This design review concerns a transcriptional regulator from Fictibacillus; the sequence shown may be only one domain of it.

Target sequence: MPLSDKQIKAMEQKREKILQQAIILFAEQGYESTTIAKVAKASGVSFGSVFTYFENKDQLFYHAVTEPLNTVFKVDLLDFDPEAEDLLAEIKSMIDNHIRIFIEMRTYLQLVVQVIGQHTKFPEPFKELDDFSIEFIQKLILIITNAQRRCVLEDSDADLTATAYLGFLLGIRLTFTDYAVSRIWEKLKIPAFQLLYPKR

Starting binder, an 81-residue minibinder and the first reference: SLRPKLVLKMDSSFGIYYKVFFADEDADPDVDFAEVVVVFKLDENGELKVVSVDKKSDDELSDEEREELIREAREFIKENA

In silico complex, binder last:
């Protein structure tokens, strides 16, 4: 007998609740310290019911890393136009947007930097993050090279510049774990822009 | 003591999994009864490879307890799946 639309939506909402609590626990206490039982308790669901949605802890972890990547983070991070009429304004808007994402998605990004730092332990979720980083860097190279061609940025190695920009954001996320209230994130747009070698 | 009560087969994009739910002998199967879940993945040769042993409580399983649960779970699959 097929499930009703209401039943499908309720299952999806329960699954999403489990996933969101798993993201928080994995980010805050790490893979080893997080158990299915703790995720179930945090989610307000039974221990056994988690296994109706997820195969095991490894698969729950994989989904915790990759689902926010594919549904929210990737879309928002790539939301800039390398062909904009005013590339200086577009680059500044892009940086503002990236800083905001790194503030607002703090918990998820804390999980991301852990996976990157332990990539030999987590090869499958790392592969997904690495594939995205390549795509992101390629789009950054495009806006950088277009901005260099239009004399908005100094001529330099666009690949290294894009790589340094991503490395800067990830490195700051890694080192400033505690406070969303820190004003340093708002000030980071200045060095982030300088990393691109603006003409002035 | 813990006995295997239920096996669930899950066919997903990640492969075919068998999950064996263990509960106390007197546990009500209509309530959240599971105390341990043993998860297997079916490999290319048709062999069940253990992927996890998950316990509801925070206390650890000894290696001997873990291996016994795996053995019982494997037998339960053969008898019930």
């Amino acid at each position: 007998m097929p499930l009703s639309d209401k039943q499908i939506k309720a299952m999806e909402q329960k699954r999403e609740k489990i996933l969101q609590q798993a993201i928080i626990l994995f980010a805050e206490q790490g893979y080893e310290s997080t158990t299915i039982a703790k995720v179930a308790k945090a989610s307000g669901v039974s221990f056994g019911s988690v296994f109706t949605y997820f195969e095991n802890k490894d698969q729950l972890f994989y989904h915790a890393v990759t689902e926010p990547l594919n549904t929210v983070f990737k879309v928002d991070l790539l939301d800039f136009d390398p062909e904009a009429e005013d590339l200086l304004a577009e680059i500044k808007s892009m940086i503002d947007n990236h800083i905001r994402i790194f503030i607002e998605m703090r918990t998820y990004l804390q999980l991301v930097v852990q996976v990157i730092g332990q990539h030999t332990k987590f090869p499958e979720p790392f592969k997904e993050l690495d594939d995205f980083s390549i795509e992101f860097i390629q789009k950054l190279i495009l806006i950088i090279t277009n901005a260099q061609r239009r004399c908005v940025l100094e001529d330099s190695d666009a690949d290294l510049t894009a790589t340094a920009y991503l490395g800067f954001l990830l490195g700051i996320r890694l080192t400033f774990t505690d406070y969303a209230v820190s004003r340093i994130w708002e000030k980071l747009k200045i060095p982030a822009f300088q990393l691109l070698y603006p003409k002035r | 003591s813990l006995r295997p009560k239920l096996v669930l087969k899950m066919d997903s994009s990640f492969g075919i999994y068998y999950k064996v739910f263990f509960a106390d002998e007197d546990a009500d199967p209509d309530v959240d009864f599971a105390e341990v879940v043993v998860v297997f993945k079916l490999d290319e040769n048709g062999e069940l490879k253990v992927v996890s042993v998950d316990k509801k409580s925070d206390d650890e399983l000894s290696d001997e307890e873990r291996e016994e649960l795996i053995r019982e779970a494997r037998e339960f699959i053969k008898e019930n799946a």

Every structure and every binding effect described here is computed, not measured in a laboratory.

The first step makes three swaps in the binder: E25→P, D54→Y and K56→A. In the reference, E25 sits in a loop with no steady target contact, D54 lies on strand 4 against the target's F47 and F51, and K56, in the loop just after, rests on F47. Applied to this binder, the trio is predicted to be detrimental to binding the target. The model no longer settles on a docked arrangement, so no new contacts can be read. Tyrosine replaces a small charged side chain with a bulky ring, which may crowd the two phenylalanines, but the swaps can't be separated.

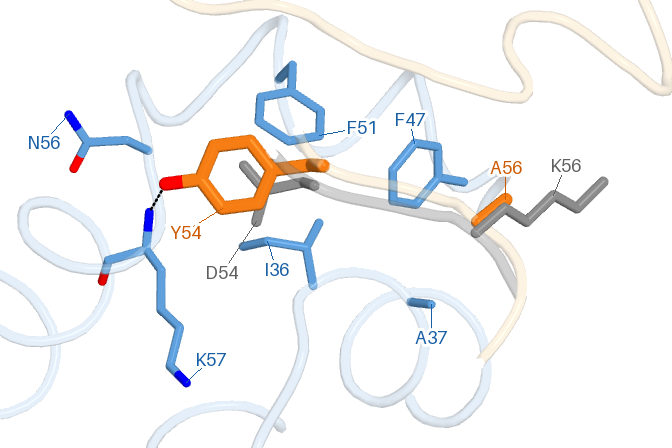
Close-up of D54→Y and K56→A, with the old side chains gray, the new ones orange and the target's residues, including F47 and F51, blue. Only one of the repeated predictions is pictured each time, with dashes for its possible hydrogen bonds; only those that persist from model to model count as bonds in the text.

The next step returns to the starting design and combines Y17→F, F21→W and K56→R. Y17, on strand 2, packs against the target's E55; F21, on the same strand, covers G48 and F51; K56 touches F47. Now, when it comes to this combination, predicted binding to the target gets much worse. Again the docking becomes uncertain. Phenylalanine keeps tyrosine's ring but drops its hydroxyl, while tryptophan is larger than the phenylalanine it replaces; either could matter, and the step can't say which.

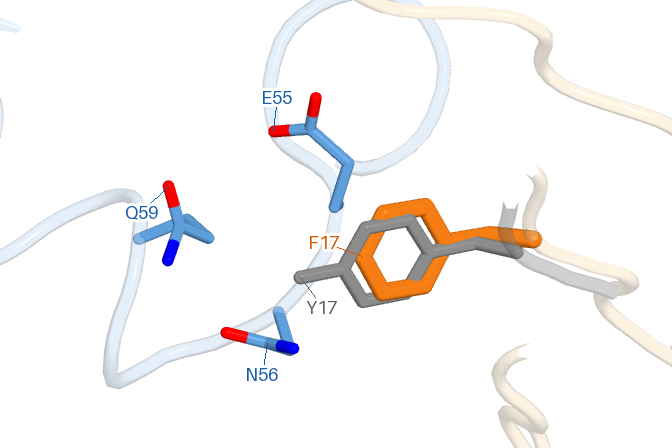
Close-up of Y17→F beside the target's E55, N56 and Q59.

V39→Y is tried alone on the unchanged reference. V39 is a small hydrophobic residue on strand 3, packed against the target's F51. With tyrosine there, the binder is expected to bind much less tightly. No dependable placement emerges for the new ring. The likely reason is size: tyrosine is far bulkier than valine and may not fit beside F51.

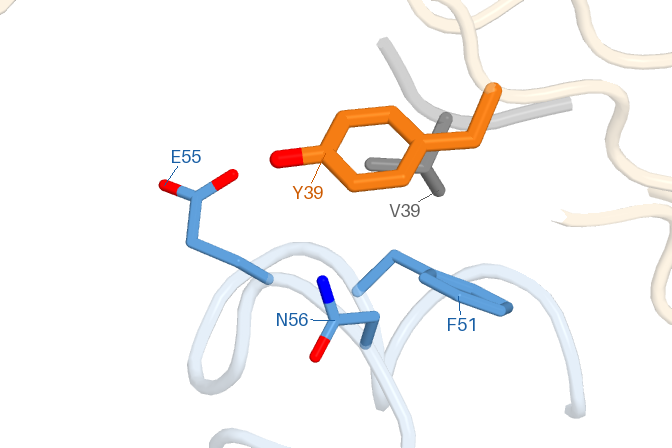
Close-up of V39→Y with the target's F51, E55 and N56.

Another single swap follows on the same reference, Y17→Q, at the position that rests on E55. Applied to this binder, Y17→Q is predicted to be strongly detrimental to binding the target. The model loses its grip on how the two proteins dock. Glutamine is polar but has no aromatic ring, so the broad surface tyrosine lays against E55 is probably missed.

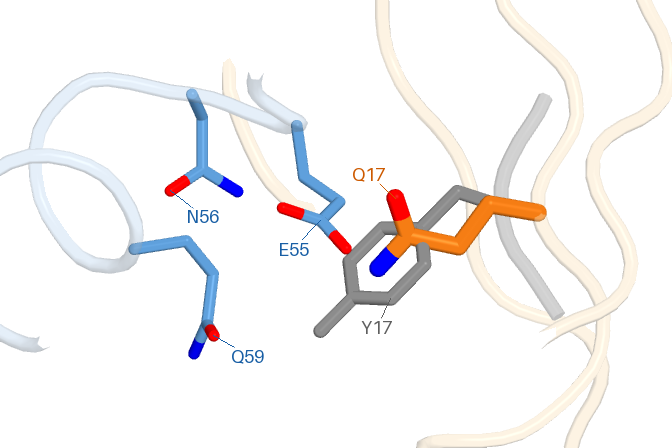
Close-up of Y17→Q near the target's E55, N56 and Q59.

D32→I is also tested alone. D32 sits in the loop before strand 3, where it touches the target's S46 and hydrogen-bonds to the backbone of F47. Now, when it comes to D32→I, predicted binding to the target gets much better, and I32 enters the reference. Isoleucine still touches S46 but gives up the hydrogen bond. Meanwhile its neighbor V31 gains contacts with G48 and T52, and that added hydrophobic packing is the likelier source of the gain.

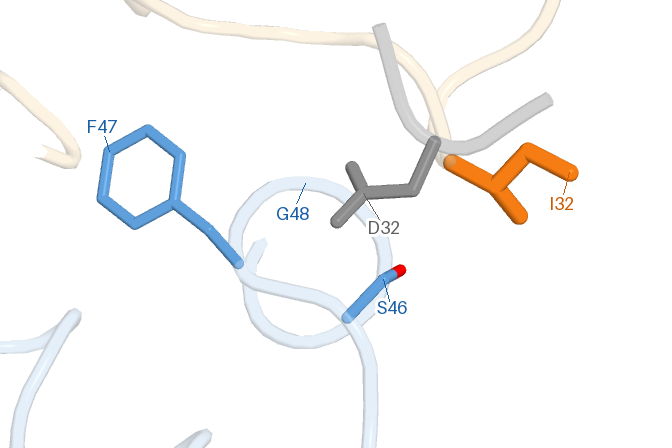
Close-up of D32→I with the target's S46, F47 and G48.

On this new reference, the next step joins K19→Q, A23→S and I32→D, the last restoring the original aspartate. K19, on strand 2, hydrogen-bonds to the backbone of the target's F51 and F54 and packs on F51 and E55; A23 has no steady contact; I32 touches S46. With these swaps, the binder is expected to bind less tightly, so I32 stays. Q19 keeps hydrogen bonds to the target's backbone, now at F51, F54 and E55, but has no positive charge to set near E55. D32 still touches S46, while V31 loses G48 and T52. That loss fits the weaker prediction, though the swaps remain entangled.

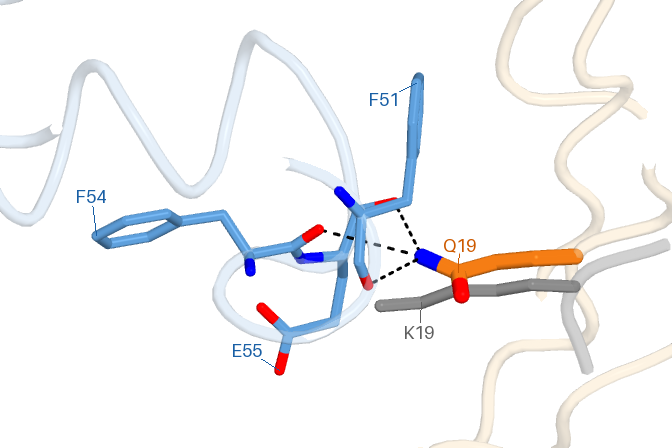
Close-up of K19→Q with the target's F51, F54 and E55.

I32→D returns in different company, with K55→L and K56→A. I32 touches the target's S46, K55 at the end of strand 4 only grazes A37 and F47, and K56 rests on F47. Applied to this binder, the set is predicted to be beneficial for binding the target, and all three swaps join the reference. D32 now hydrogen-bonds to S46, L55 keeps its light touch, and A56 still meets F47. Replacing two charged lysines with nonpolar residues plausibly suits the area around F47, but neither swap is isolated.

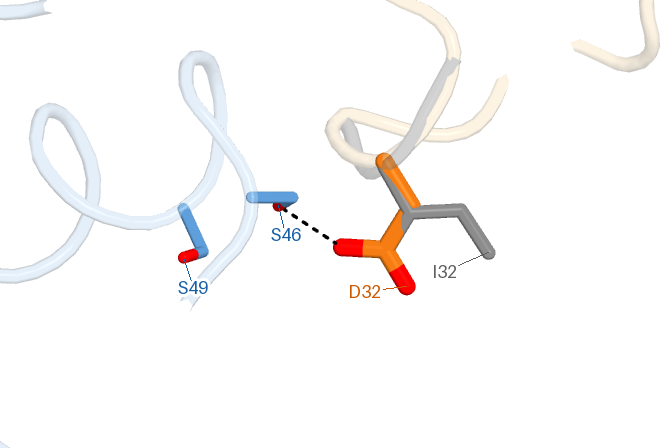
Close-up of I32→D with the target's S46 and S49.

From that reference, M10→A, F14→D and K19→I are made together. M10, on strand 1, lightly touches the target's F51 and T52; the loop residue F14 packs on Q59 and Y62; K19 packs on F51 and E55 and hydrogen-bonds to the backbone of F51, F54 and E55. Now, when it comes to this trio, predicted binding to the target gets much worse. The docking is no longer settled. Aspartate has no ring to lay on Y62, and isoleucine can't make lysine's hydrogen bonds; either loss could contribute.

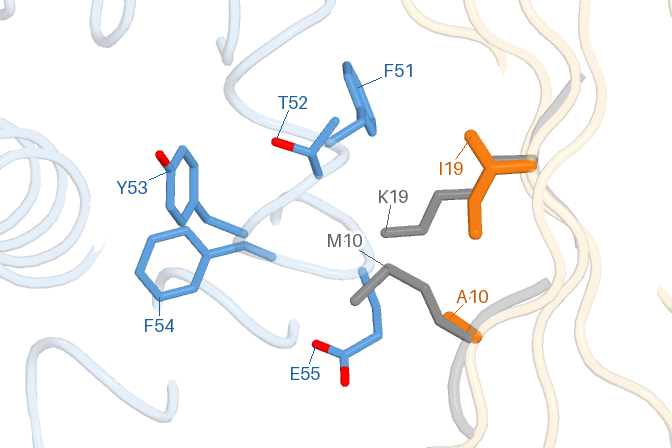
Close-up of K19→I and M10→A, laid onto the earlier design's pose, with the target's F51 to E55.

The next three swaps are K19→L, A34→H and D58→W. K19 makes the contacts just described, the loop residue A34 brushes F47 and G48, and D58, in a later loop, brushes the target's K38. With this set, the binder is expected to bind much less tightly. The binder also docks differently: L19 only grazes F47 and G48, and neither H34 nor W58 holds a steady contact. Leucine can't replace lysine's charge or hydrogen bonding, which may help explain the shift.

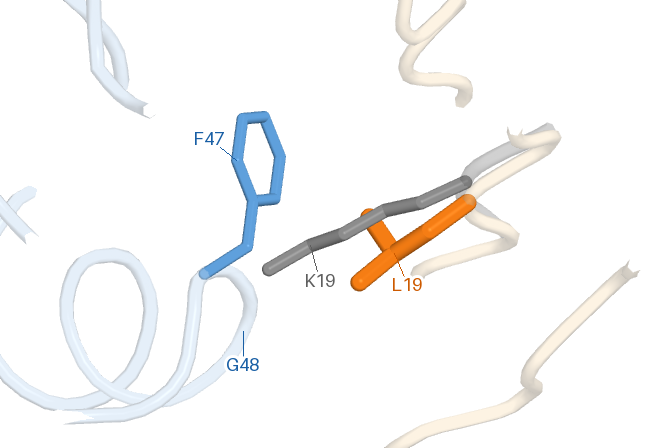
Close-up of K19→L near the target's F47 and G48, with the old binder laid onto the new pose.

F21→H, V37→L and V51→T come next, all on strands. F21 packs on the target's G48 and F51, V37 on F47 and F51, and V51 on N56. Applied to this binder, the combination is predicted to be strongly detrimental to binding the target. No reliable contacts remain to inspect. Histidine is more polar than phenylalanine and may suit the greasy contact with F51 poorly, but the blame can't be divided.

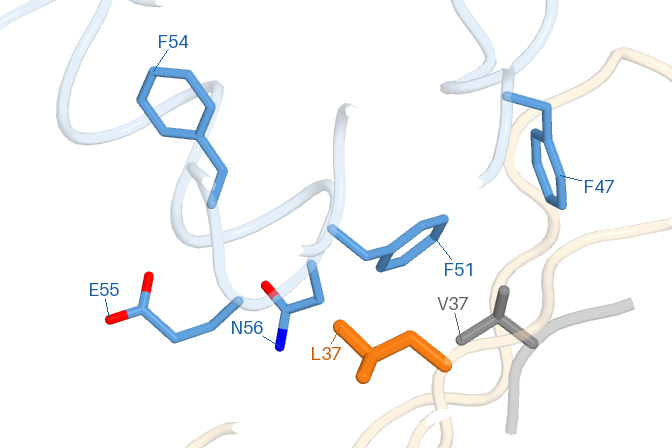
Close-up of V37→L, laid onto the earlier design's pose, with target residues including F47 and F51.

The following step combines V31→I, V39→L and D58→A. V31 packs on the target's G48, S49 and T52, V39 on F51, and D58 brushes K38. Now, when it comes to these swaps, predicted binding to the target gets much worse. I31 keeps G48 and S49 but loses T52; L39 leaves F51 for E55 and N56; A58 reaches nothing steadily. The larger leucine probably fits less neatly than valine beside F51, though I31 may share the cost.

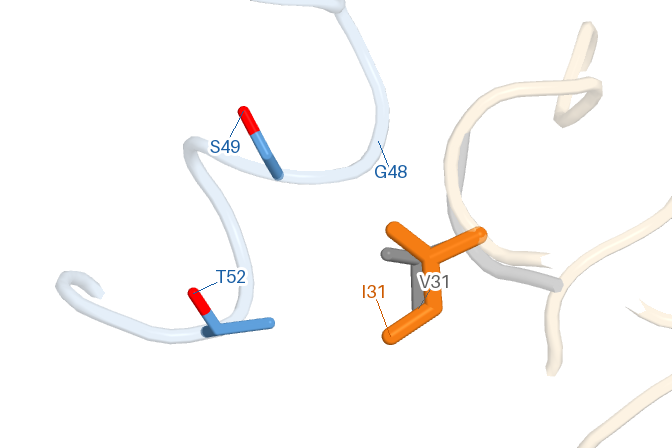
Close-up of V31→I with the target's G48, S49 and T52.

M10→H is tried alone, where methionine lightly touches F51 and T52. With M10→H, the binder is expected to bind about as tightly, and M10 stays in the reference. H10 packs on E55 and hydrogen-bonds to it, and K19 gains a salt bridge with E55. In exchange, the binder's S12 loses its hydrogen bond to E55 and K19 loses the one to F54's backbone. These gains and losses plausibly cancel.

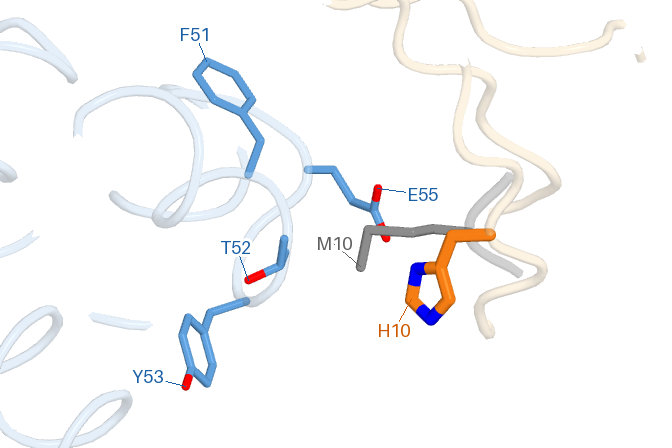
Close-up of M10→H with the target's F51, T52, Y53 and E55.

Y17→R, K19→M and D32→H are combined next. Y17 packs on the target's E55, K19 bonds and packs along F51 to E55, and D32 touches and hydrogen-bonds to S46. Applied to this binder, the set is predicted to be strongly detrimental to binding the target. R17 even forms a salt bridge with E55, and H32 keeps both contacts with S46. M19, however, retains only its packing on F51, so lost hydrogen bonding is a reasonable suspect, alongside the lost tyrosine ring.

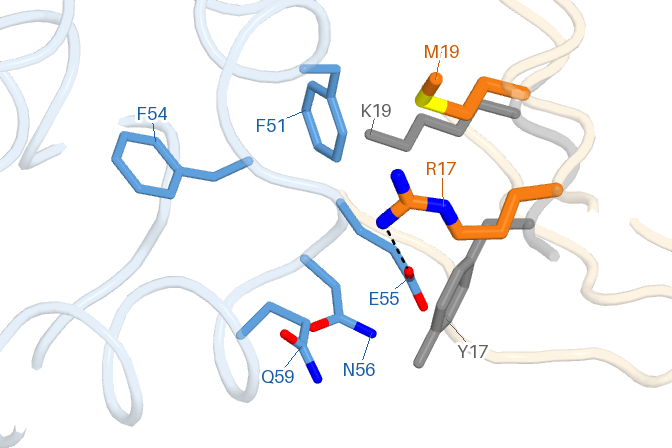
Close-up of K19→M and Y17→R with target residues including F51 and E55.

Three charged residues change in the next step: K19→R, D32→E and E35→R. K19 and D32 make the contacts already described, while E35, on strand 3, grazes the target's F47. Now, when it comes to this combination, predicted binding to the target stays roughly where it was, and the reference is unchanged. R19 hydrogen-bonds only to F51's backbone, E32 keeps its hydrogen bond to S46, and R35 still grazes F47. Preserved charge at 19 and 32 may explain the tolerance, though offsetting effects are possible.

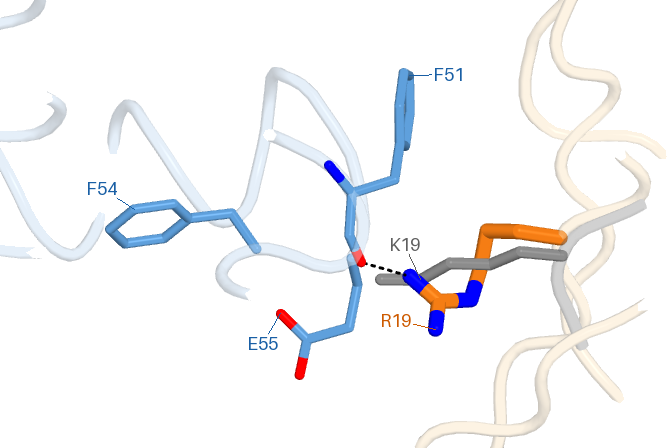
Close-up of K19→R with the target's F51, F54 and E55.

F14→P, V37→L and L55→V follow. F14 packs on the target's Q59 and Y62, V37 on F47 and F51, and L55 lightly meets A37 and F47. With these swaps, the binder is expected to bind much less tightly. L37 and V55 keep their predecessors' contacts, but P14 has none that is steady. Losing the aromatic ring beside Y62 is therefore the likeliest cause, without being proven.

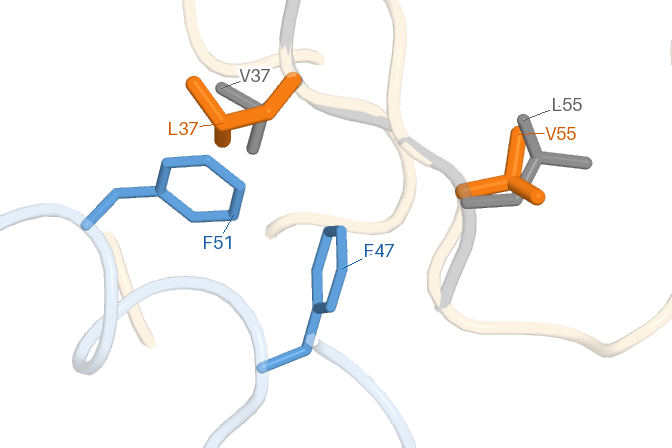
Close-up of V37→L and L55→V with the target's F47 and F51.

Another trio is L8→A, A34→L and D54→Q. L8, on strand 1, grazes the target's T52, A34 grazes F47 and G48, and D54 packs on F47 and F51. Applied to this binder, the trio is predicted to be strongly detrimental to binding the target. The model finds no trustworthy docking. Glutamine removes aspartate's negative charge and is larger, but the contacts can't show whether that, or either leucine change, is responsible.

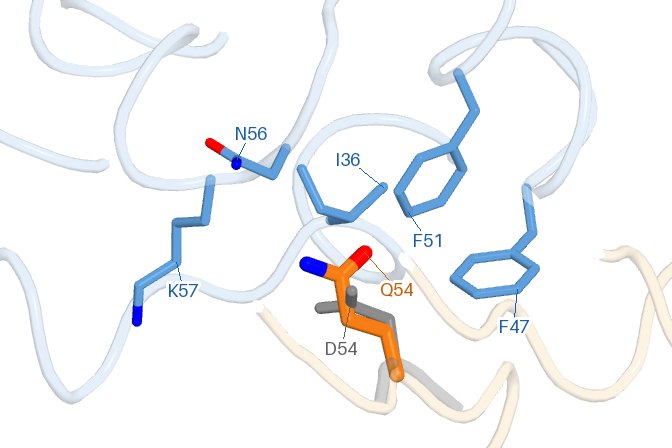
Close-up of D54→Q, laid onto the earlier design's pose, with target residues including F47 and F51.

P4→A, D11→E and S52→G are then made together. P4 and D11, both on strand 1, have no steady target contact; S52, on strand 4, lightly touches N56. Now, when it comes to this set, predicted binding to the target gets better, and all three swaps join the reference. G52 itself touches nothing steadily, but V51's backbone now hydrogen-bonds to N56 and V39 also packs there, while V31 loses S49. Removing serine's side chain may ease the approach to N56, though the other swaps aren't ruled out.

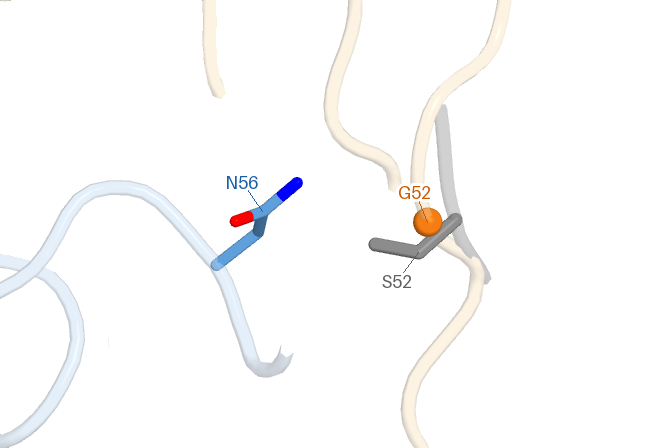
Close-up of S52→G beside the target's N56.

V37→S is tested alone on this reference. V37 packs on the target's F47 and F51 from strand 3. With V37→S, the binder is expected to bind much less tightly. The docked arrangement becomes unclear. Serine is smaller and polar, so it probably can't supply the hydrophobic contact valine gives the two phenylalanines.

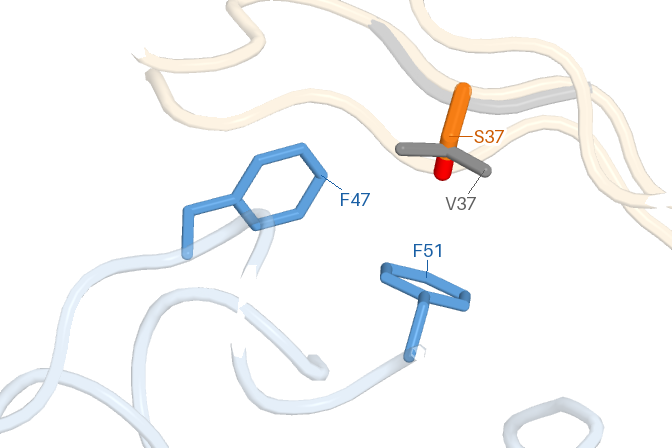
Close-up of V37→S, laid onto the earlier design's pose, with the target's F47 and F51.

The best design overall is therefore the reference carrying P4→A, D11→E, S52→G, K55→L and K56→A relative to the start, with the original D32 back in place. It is predicted to bind much better than the starting design.

Final sequence: SLRAKLVLKMESSFGIYYKVFFADEDADPDVDFAEVVVVFKLDENGELKVVGVDLASDDELSDEEREELIREAREFIKENA

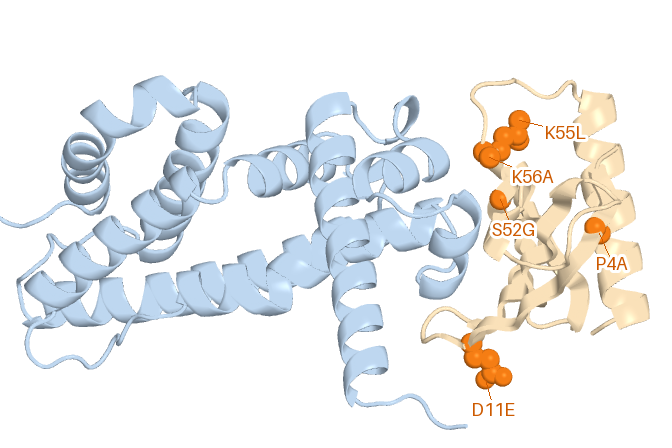
The whole final complex, target pale blue and binder pale orange, with the side chains that differ from the start as orange spheres.

For this target, the predictions favor a compact hydrophobic center over F47 and F51. Keep valine at binder positions 37 and 39: V37→S and V39→Y each fail alone, and leucine at either appears only in losing combinations. F21 belongs to the same patch, and its replacements also lose, though always in company. Keep V31 near G48 and T52.

Around that center, keep Y17 against E55; glutamine fails there alone, and even arginine's salt bridge doesn't rescue its combination. At 19, favor a long, positively charged side chain that can hydrogen-bond to the target's backbone. Arginine is tolerated in one combination, while isoleucine, leucine and methionine occur only in losing ones. An aromatic residue at 14 looks valuable beside Q59 and Y62, and D54 is best left alone, though neither position is tested by itself.

Position 32 is more flexible: isoleucine helps the starting design, yet aspartate works in the best one, with a hydrogen bond to S46. Position 10 accepts methionine or histidine about equally. Near F47, L55 and A56 are favored as a pair, and G52 accompanies better contact with N56. Above all, avoid oversized or polar replacements in the valine positions facing F47 and F51.